Side-chain changes in a minibinder against a Hymenobacter DUF7668 protein

A tyrosine on an exposed strand lies at the center of this site, with acidic residues around it. The target is a DUF7668 domain-containing protein from Hymenobacter, possibly a single domain of it, and the binder has 69 residues. All structures and binding outcomes here are model predictions, and experiments might show otherwise.

Target sequence: MAAGLFLGYLAIMNQHLSALMTQVVIDLVNGNYQKLVDESQEERQKPEWLEEAVRQYPGKLTQPPAEAFDGMDVYEIDGTHQVLAEFDLWVNNEPSDLTVKVLVYQPYENMRYTVWDLLVM

Starting binder sequence: MPPHIILVVARDKDGNISIWHIEADKWDAIVRKAYNEASKDYEDVAIVILALDEETGEYYVQAILRKIN

Predicted starting complex, target first:
Amino acid sequence: MAAGLFLGYLAIMNQHLSALMTQVVIDLVNGNYQKLVDESQEERQKPEWLEEAVRQYPGKLTQPPAEAFDGMDVYEIDGTHQVLAEFDLWVNNEPSDLTVKVLVYQPYENMRYTVWDLLVM
Amino acid sequence: MPPHIILVVARDKDGNISIWHIEADKWDAIVRKAYNEASKDYEDVAIVILALDEETGEYYVQAILRKIN
């Protein structure tokens, strides 16, 4: 297998993951917690828990610049068709230790996900 | 008994494997730290999440994570 094909696959995967996480963060910034829970494929979070995690954190959740999503941590979960993506949310226009963790299912272009956790790291 | 045990399984450049654990109430907060610490000295790192089954008192493998980005 040529190294260029593997790198192309990772780039396409990262494009989908960045787009998905961007939309999740837009919904968090806008307080659309029920939407996030309704779109989640597994019963992991409740809208009240997401709302409380955001409200307990000092400051105002703000939309990150687009390039912030390029550096998010992604873990492959062995034996599954899933990855765990972790993004440090931005508060008062700066990166924070409030982190959203999102489980993402293949095929990535279908944007299937579960909000897994929202916690201070 | 901790609700989670995080096993760090790491292979160095010579092929030697080291395994250690971290006890946790919630593994979510620890995976990034454990991975970053292990990556300082090891070439390959896998994180195994063990969860406590409260009904049986036994740990089971909940997930095996490998960082790809």

The binder's fourth strand and tail run alongside target residues V74 to D78, which include that tyrosine, Y75. The binder's helix and the loop before it face target K101, L119 and M121. Each design is compared with the parent sequence, the best one up to that point, and all changes are to the binder.

The first design combines R32L and L65E. R32, in the helix, forms salt bridges with target D73, E86 and D88 and rests against M121, while L65, in the fourth strand, lies on target Y75 and I77. Predicted affinity falls sharply, and the binder has no reliable placement. Removing a positive charge from an acidic cluster and putting a negative one on a hydrophobic patch could each be responsible.

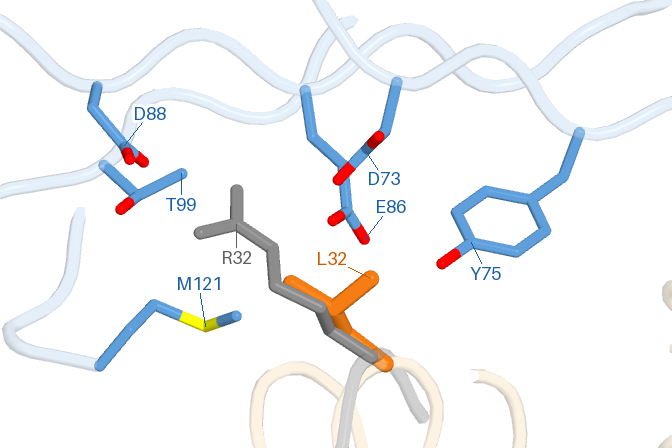
R32L laid onto the parent's pose near target D73, E86, D88 and M121, with the old side chain gray, the new one orange and target residues blue. These views use one predicted model apiece and draw its polar contacts as dashes; only those that persist from model to model count as bonds in the text.

The next changes are K26R and K67A. Loop residue K26 has no stable contact, whereas K67 lies against target D73 and Y75 and pairs with the charge of D73. This design underperforms badly in silico, leaving its position uncertain. The likelier cause is K67A, since alanine offers neither the charge nor the reach of lysine.

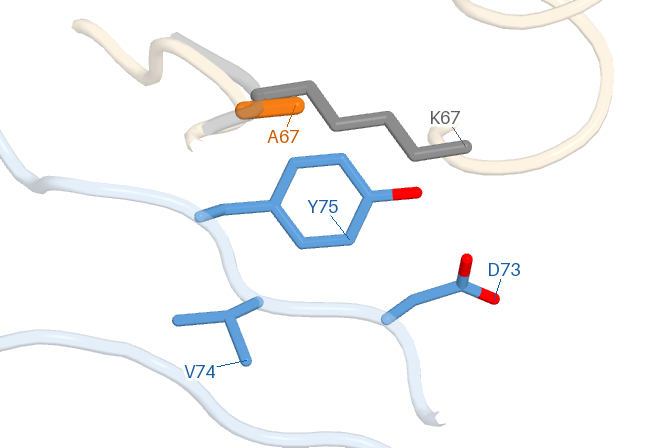
K67A beside target D73, V74 and Y75.

W27F and A29S alter the loop and the start of the helix. W27 makes no consistent contact, and A29 only grazes target K101, L119 and M121. Predicted affinity rises, and this design becomes the parent sequence. S29 settles against M121, while F27 stays free of the target. Binder N69 gains a hydrogen bond to the target's D70 backbone, and binder D28 loses its packing on K101. A closer fit at M121 may help, though neither change is isolated.

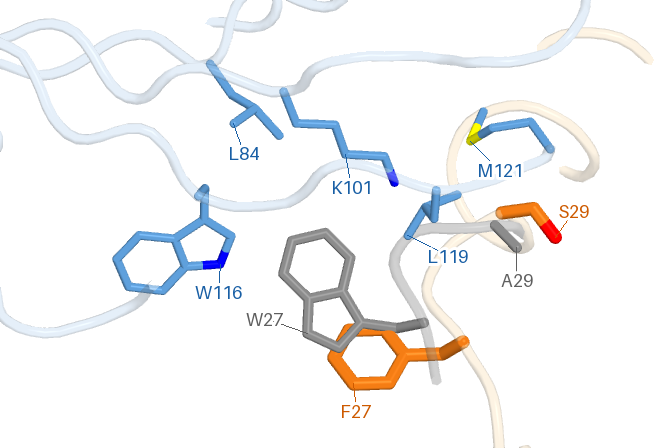
A29S and W27F near target L84, K101, L119 and M121.

I64Y and R66Q both lie in the fourth strand. I64 rests on target D78 and shares a backbone hydrogen bond with it, while R66 pairs with the E76 backbone and forms a salt bridge with D78. The design falls far below the parent sequence in silico and yields no dependable complex. Glutamine cannot keep the salt bridge, and tyrosine may crowd the paired strands.

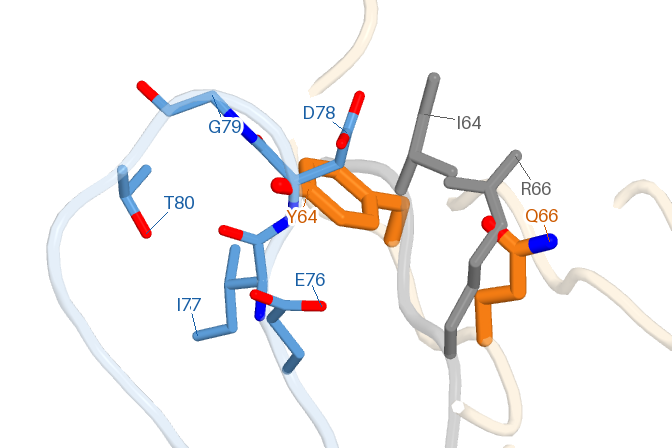
I64Y and R66Q laid onto the parent's pose along target E76, I77 and D78.

R32K is paired with N69S. R32 bridges the acidic cluster, and the terminal N69 touches target V74 and hydrogen-bonds to the backbone of D70, M72 and V74. A large drop in predicted affinity follows, with no clear binding arrangement. Lysine keeps the charge but lacks arginine's broad guanidinium group, which can engage several carboxylates at once. Serine may also be too short to replace asparagine.

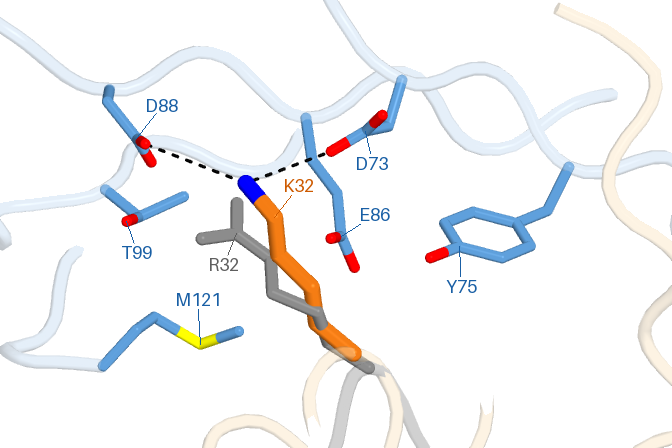
R32K facing target D73, E86 and D88.

L65A and K67H change the strand residues that flank target Y75, with L65 also touching I77 and K67 pairing with D73. In silico the design underperforms by a wide margin, and its docking is unresolved. Alanine probably leaves the tyrosine less covered, and a shorter, mostly neutral histidine is a poor partner for aspartate.

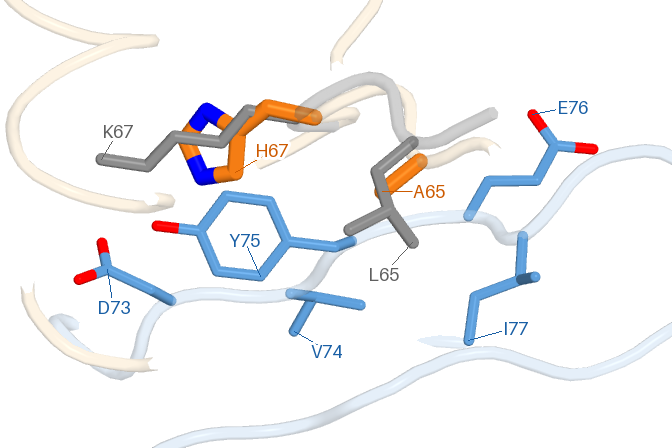
K67H and L65A beside target D73, Y75 and I77.

A63M accompanies a second use of I64Y. A63 just brushes target I77, and I64 sits against D78. Predicted affinity falls steeply, and the model cannot place the binder with confidence. Because R66 is intact here, suspicion shifts toward the tyrosine, although the larger methionine could also obstruct strand pairing.

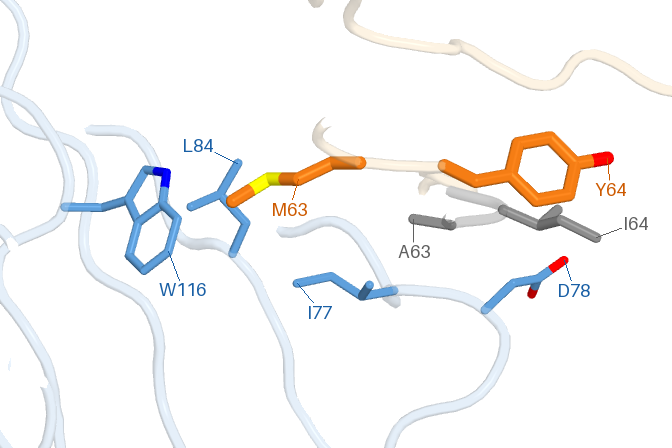
I64Y and A63M near target I77, D78 and L84.

Another design carries A46Y and K67R. A46, in the third strand, has no regular target contact, while K67 touches D73 and Y75. Predicted affinity is essentially unchanged, and the parent sequence is kept. R67 preserves both the packing and the salt bridge, Y46 finds no partner, and binder N69 loses its backbone bond to V74. Together with the alanine and histidine designs, this suggests that position 67 needs a long, positive side chain.

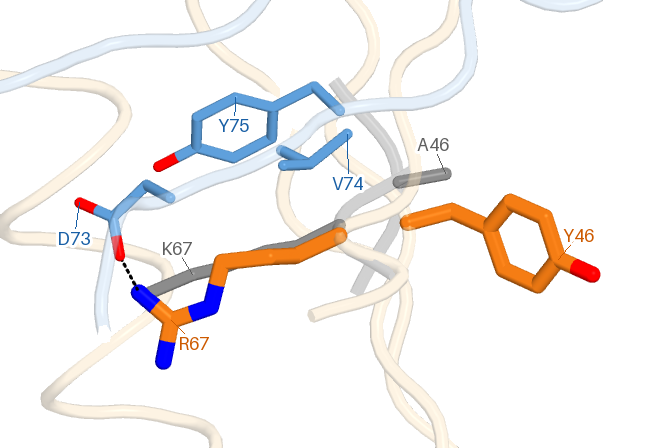
K67R and A46Y, with target D73, V74 and Y75.

S29A and I30A place alanines early in the helix, where S29 touches target M121 and I30 has no settled contact. The design outperforms the parent sequence in silico and replaces it. A29 still meets M121, and A30 stays off the target. Binder K26 gains a hydrogen bond to the M121 backbone, and binder D28 trades its backbone bond to K101 for packing and a salt bridge. The contacts of binder V31 with Y75 and N69 with D70 disappear. The gain may come from a shift of the loop and helix.

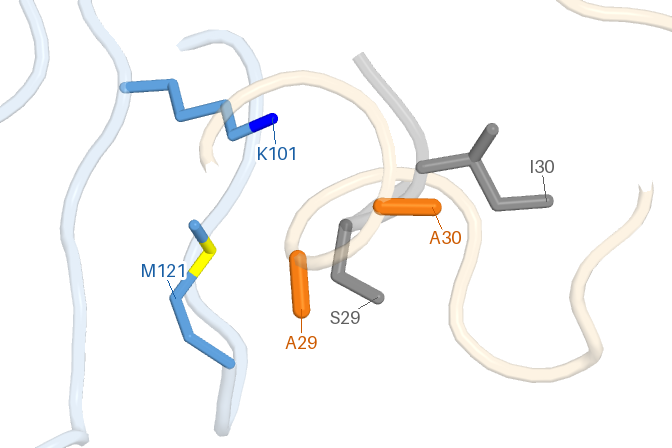
S29A and I30A near target K101 and M121.

D28S and A29S come next. D28 touches target K101, L119 and M121 and pairs with the charge of K101, but also sits near the like-charged D117. A29 rests on M121. Predicted affinity rises, and both changes are carried forward. S28 touches L119 and hydrogen-bonds to K101 through its own backbone and to the backbone of V120, while S29 keeps the M121 contact. Binder V31 regains Y75, and N69 regains its backbone bond to V74. These contacts may outweigh the lost salt bridge in this setting.

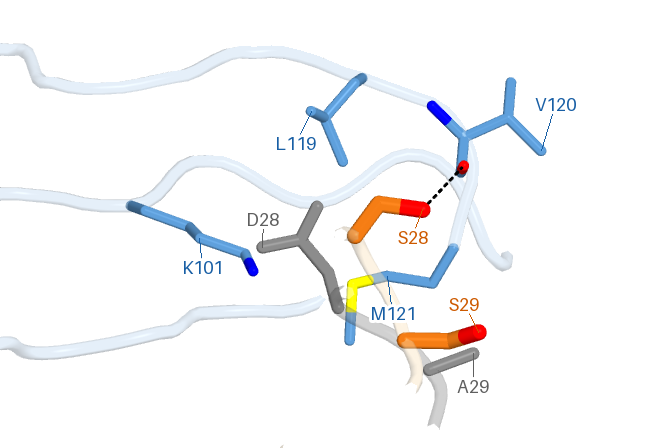
D28S and A29S beside target K101, L119, V120 and M121.

S29A is then combined with K33E. S29 lies on target M121, and the helix residue K33 has no persistent contact. This design underperforms in silico. A29 keeps M121 and E33 touches nothing consistently, but binder S28 loses its V120 bond and swaps its backbone bond to K101 for another hydrogen bond, and V31 leaves Y75. Since S29A appeared in an earlier gain, added negative charge near an acidic surface is a plausible cause.

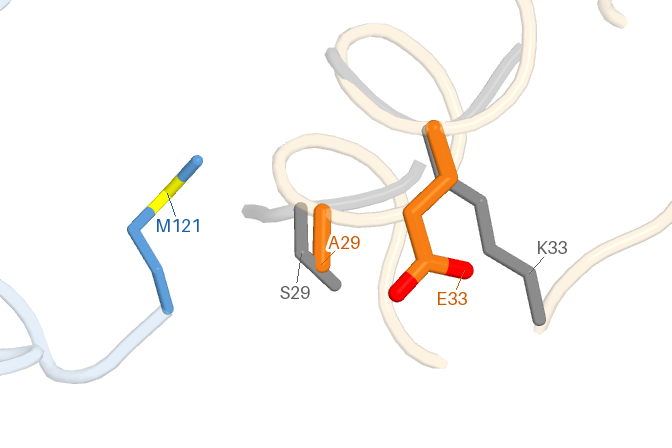
S29A and K33E, with target M121.

P3K and S28D change an N-terminal proline with no lasting contact and the serine that meets target K101, L119 and V120. Predicted affinity holds about level, so the parent sequence stays. K3 gains no contact. D28 keeps L119 and restores the K101 salt bridge but again approaches D117, and binder V31 loses Y75. Attraction and repulsion may roughly cancel.

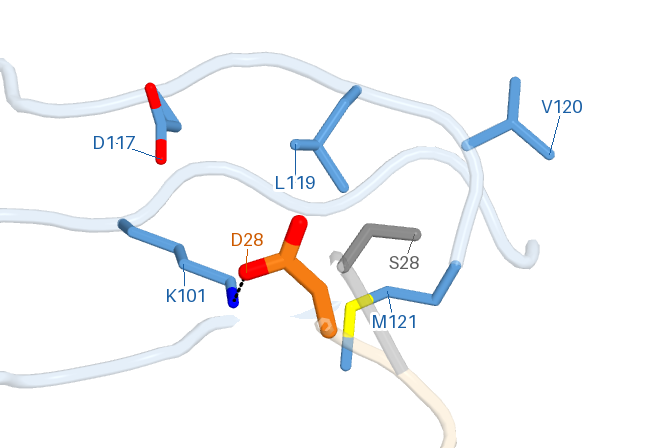
S28D among target K101, D117, L119, V120 and M121.

K26V and I68V affect opposite ends of the interface. K26 now touches target M121 and bonds to its backbone, while I68, in the tail, rests on M13, V74 and E76 and pairs with the V74 backbone. Predicted affinity falls a long way. V26 loses hold of the target, and binder S28 loses L119 and V120. V68 keeps the same partners, though its smaller side chain may fill the space less well.

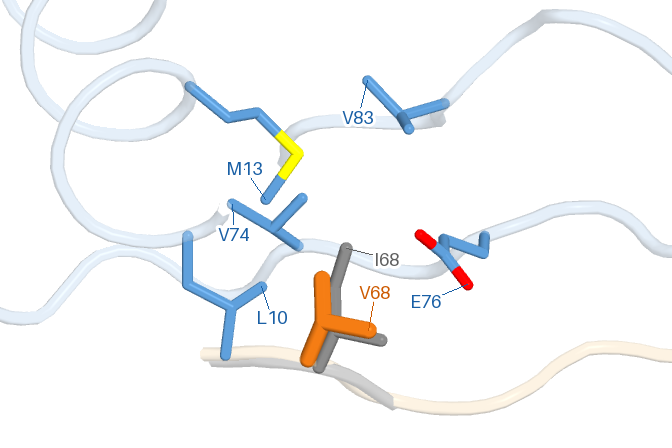
I68V against target M13, V74 and E76.

R32K returns with I68L, altering the arginine at the acidic cluster and the isoleucine on target M13 and V74. The design performs far worse in silico, with no trustworthy orientation. A second poor result with lysine supports a need for arginine, although leucine's different branching may also fit badly.

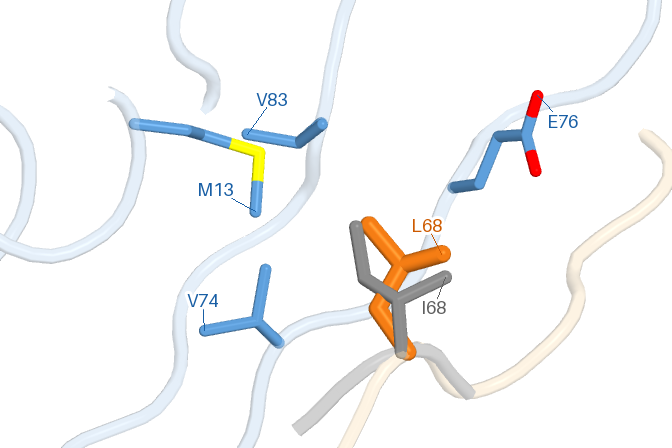
I68L near target M13, V74, E76 and V83.

K33D and I68V replace a lysine with no firm contact and the same tail isoleucine. Predicted affinity drops heavily, and no convincing complex emerges. Both acidic replacements at 33 and all replacements at 68 occur in poorer designs, so added negative charge and looser packing are both credible explanations.

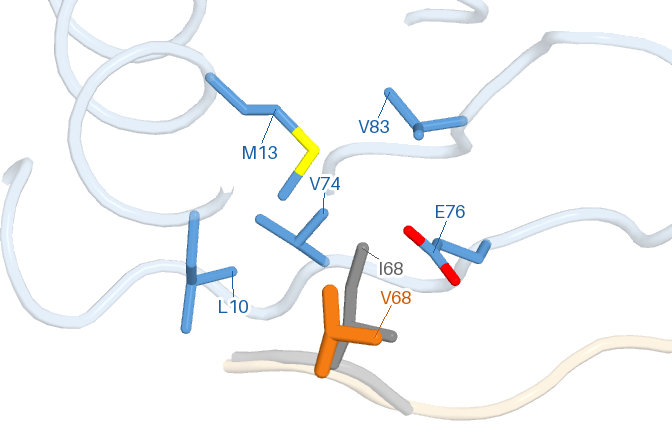
I68V near target L10, M13, V74 and V83.

W20L is tested with S28D. W20, in the second strand, does not regularly meet the target, while S28 contacts K101, L119 and V120. The pair outperforms the parent sequence in silico and is retained. L20 makes no contact, and D28 keeps L119 and the backbone bond to K101, without a salt bridge or a close approach to D117. As S28D gave no gain alongside P3K, W20L may act through the binder's own fold, but the contacts do not explain the result.

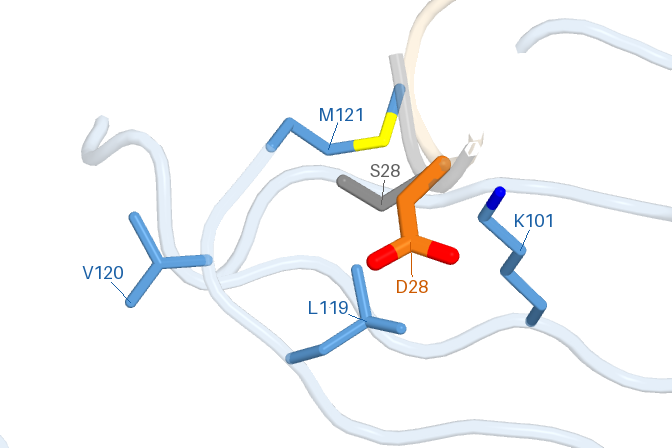
S28D beside target K101, L119, V120 and M121.

H4L and A30S change residues in the first strand and the helix, neither in steady touch with the target. Predicted affinity rises, and the changes are kept. Neither new side chain gains a contact, but binder F27 now lies on target Y75 and E86 and bonds through its backbone to K101, while binder K26 releases V120 and M121. The effect appears indirect, perhaps a repositioned loop that brings the phenyl ring to the tyrosine.

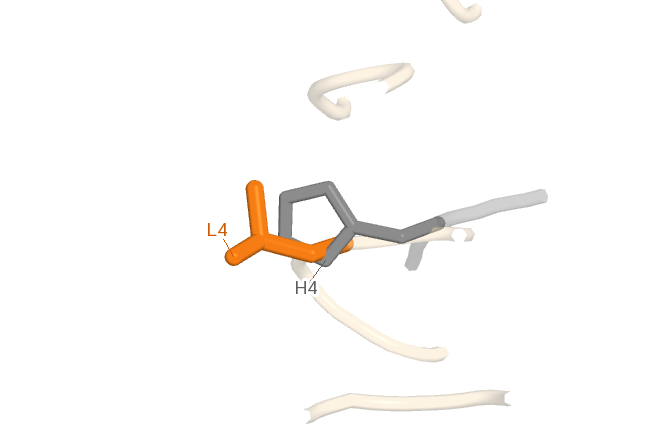
H4L, with no target residue close enough to be drawn.

This last design is the best overall, with a confidently modelled interface and a predicted affinity far above that of the start. Its net changes are H4L, W20L, W27F, A29S and I30S.

Final binder sequence: MPPLIILVVARDKDGNISILHIEADKFDSSVRKAYNEASKDYEDVAIVILALDEETGEYYVQAILRKIN

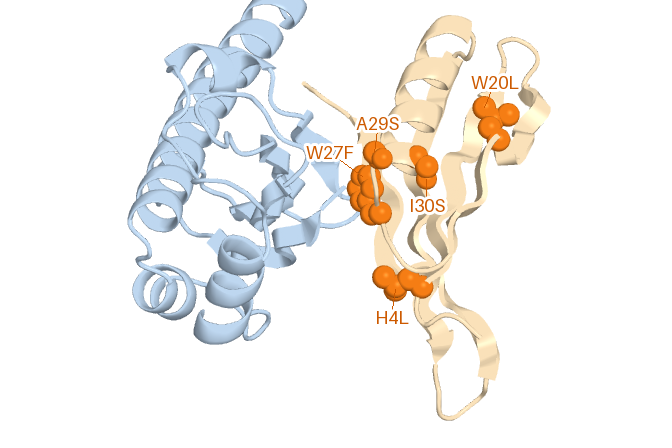
The final complex, with the target pale blue, the binder pale orange and side chains that differ from the start as orange spheres.

The predictions favor a binder that pairs its backbone with target V74, E76 and D78 and surrounds Y75 with nonpolar surface, supplied in the final design by F27, I47, L65 and the stem of K67. The target's acidic residues call for long, positive side chains: arginine at binder position 32 for D73, E86 and D88, arginine at 66 for D78, and lysine or arginine at 67 for D73. Isoleucine is favored at 64 against D78 and at 68 against M13 and V74, with N69 bonding to the M72 backbone. Near target M121, small residues suit the binder, with serine or aspartate at 28 and serine or alanine at 29.

The predictions disfavor replacing R32, even with lysine, shortening or neutralizing 66 or 67, adding bulk at 63 and 64, making 65 small or acidic, reshaping 68, and placing an acid at 33. Because every design carries paired changes, these preferences are inferences, strongest where a pattern recurs.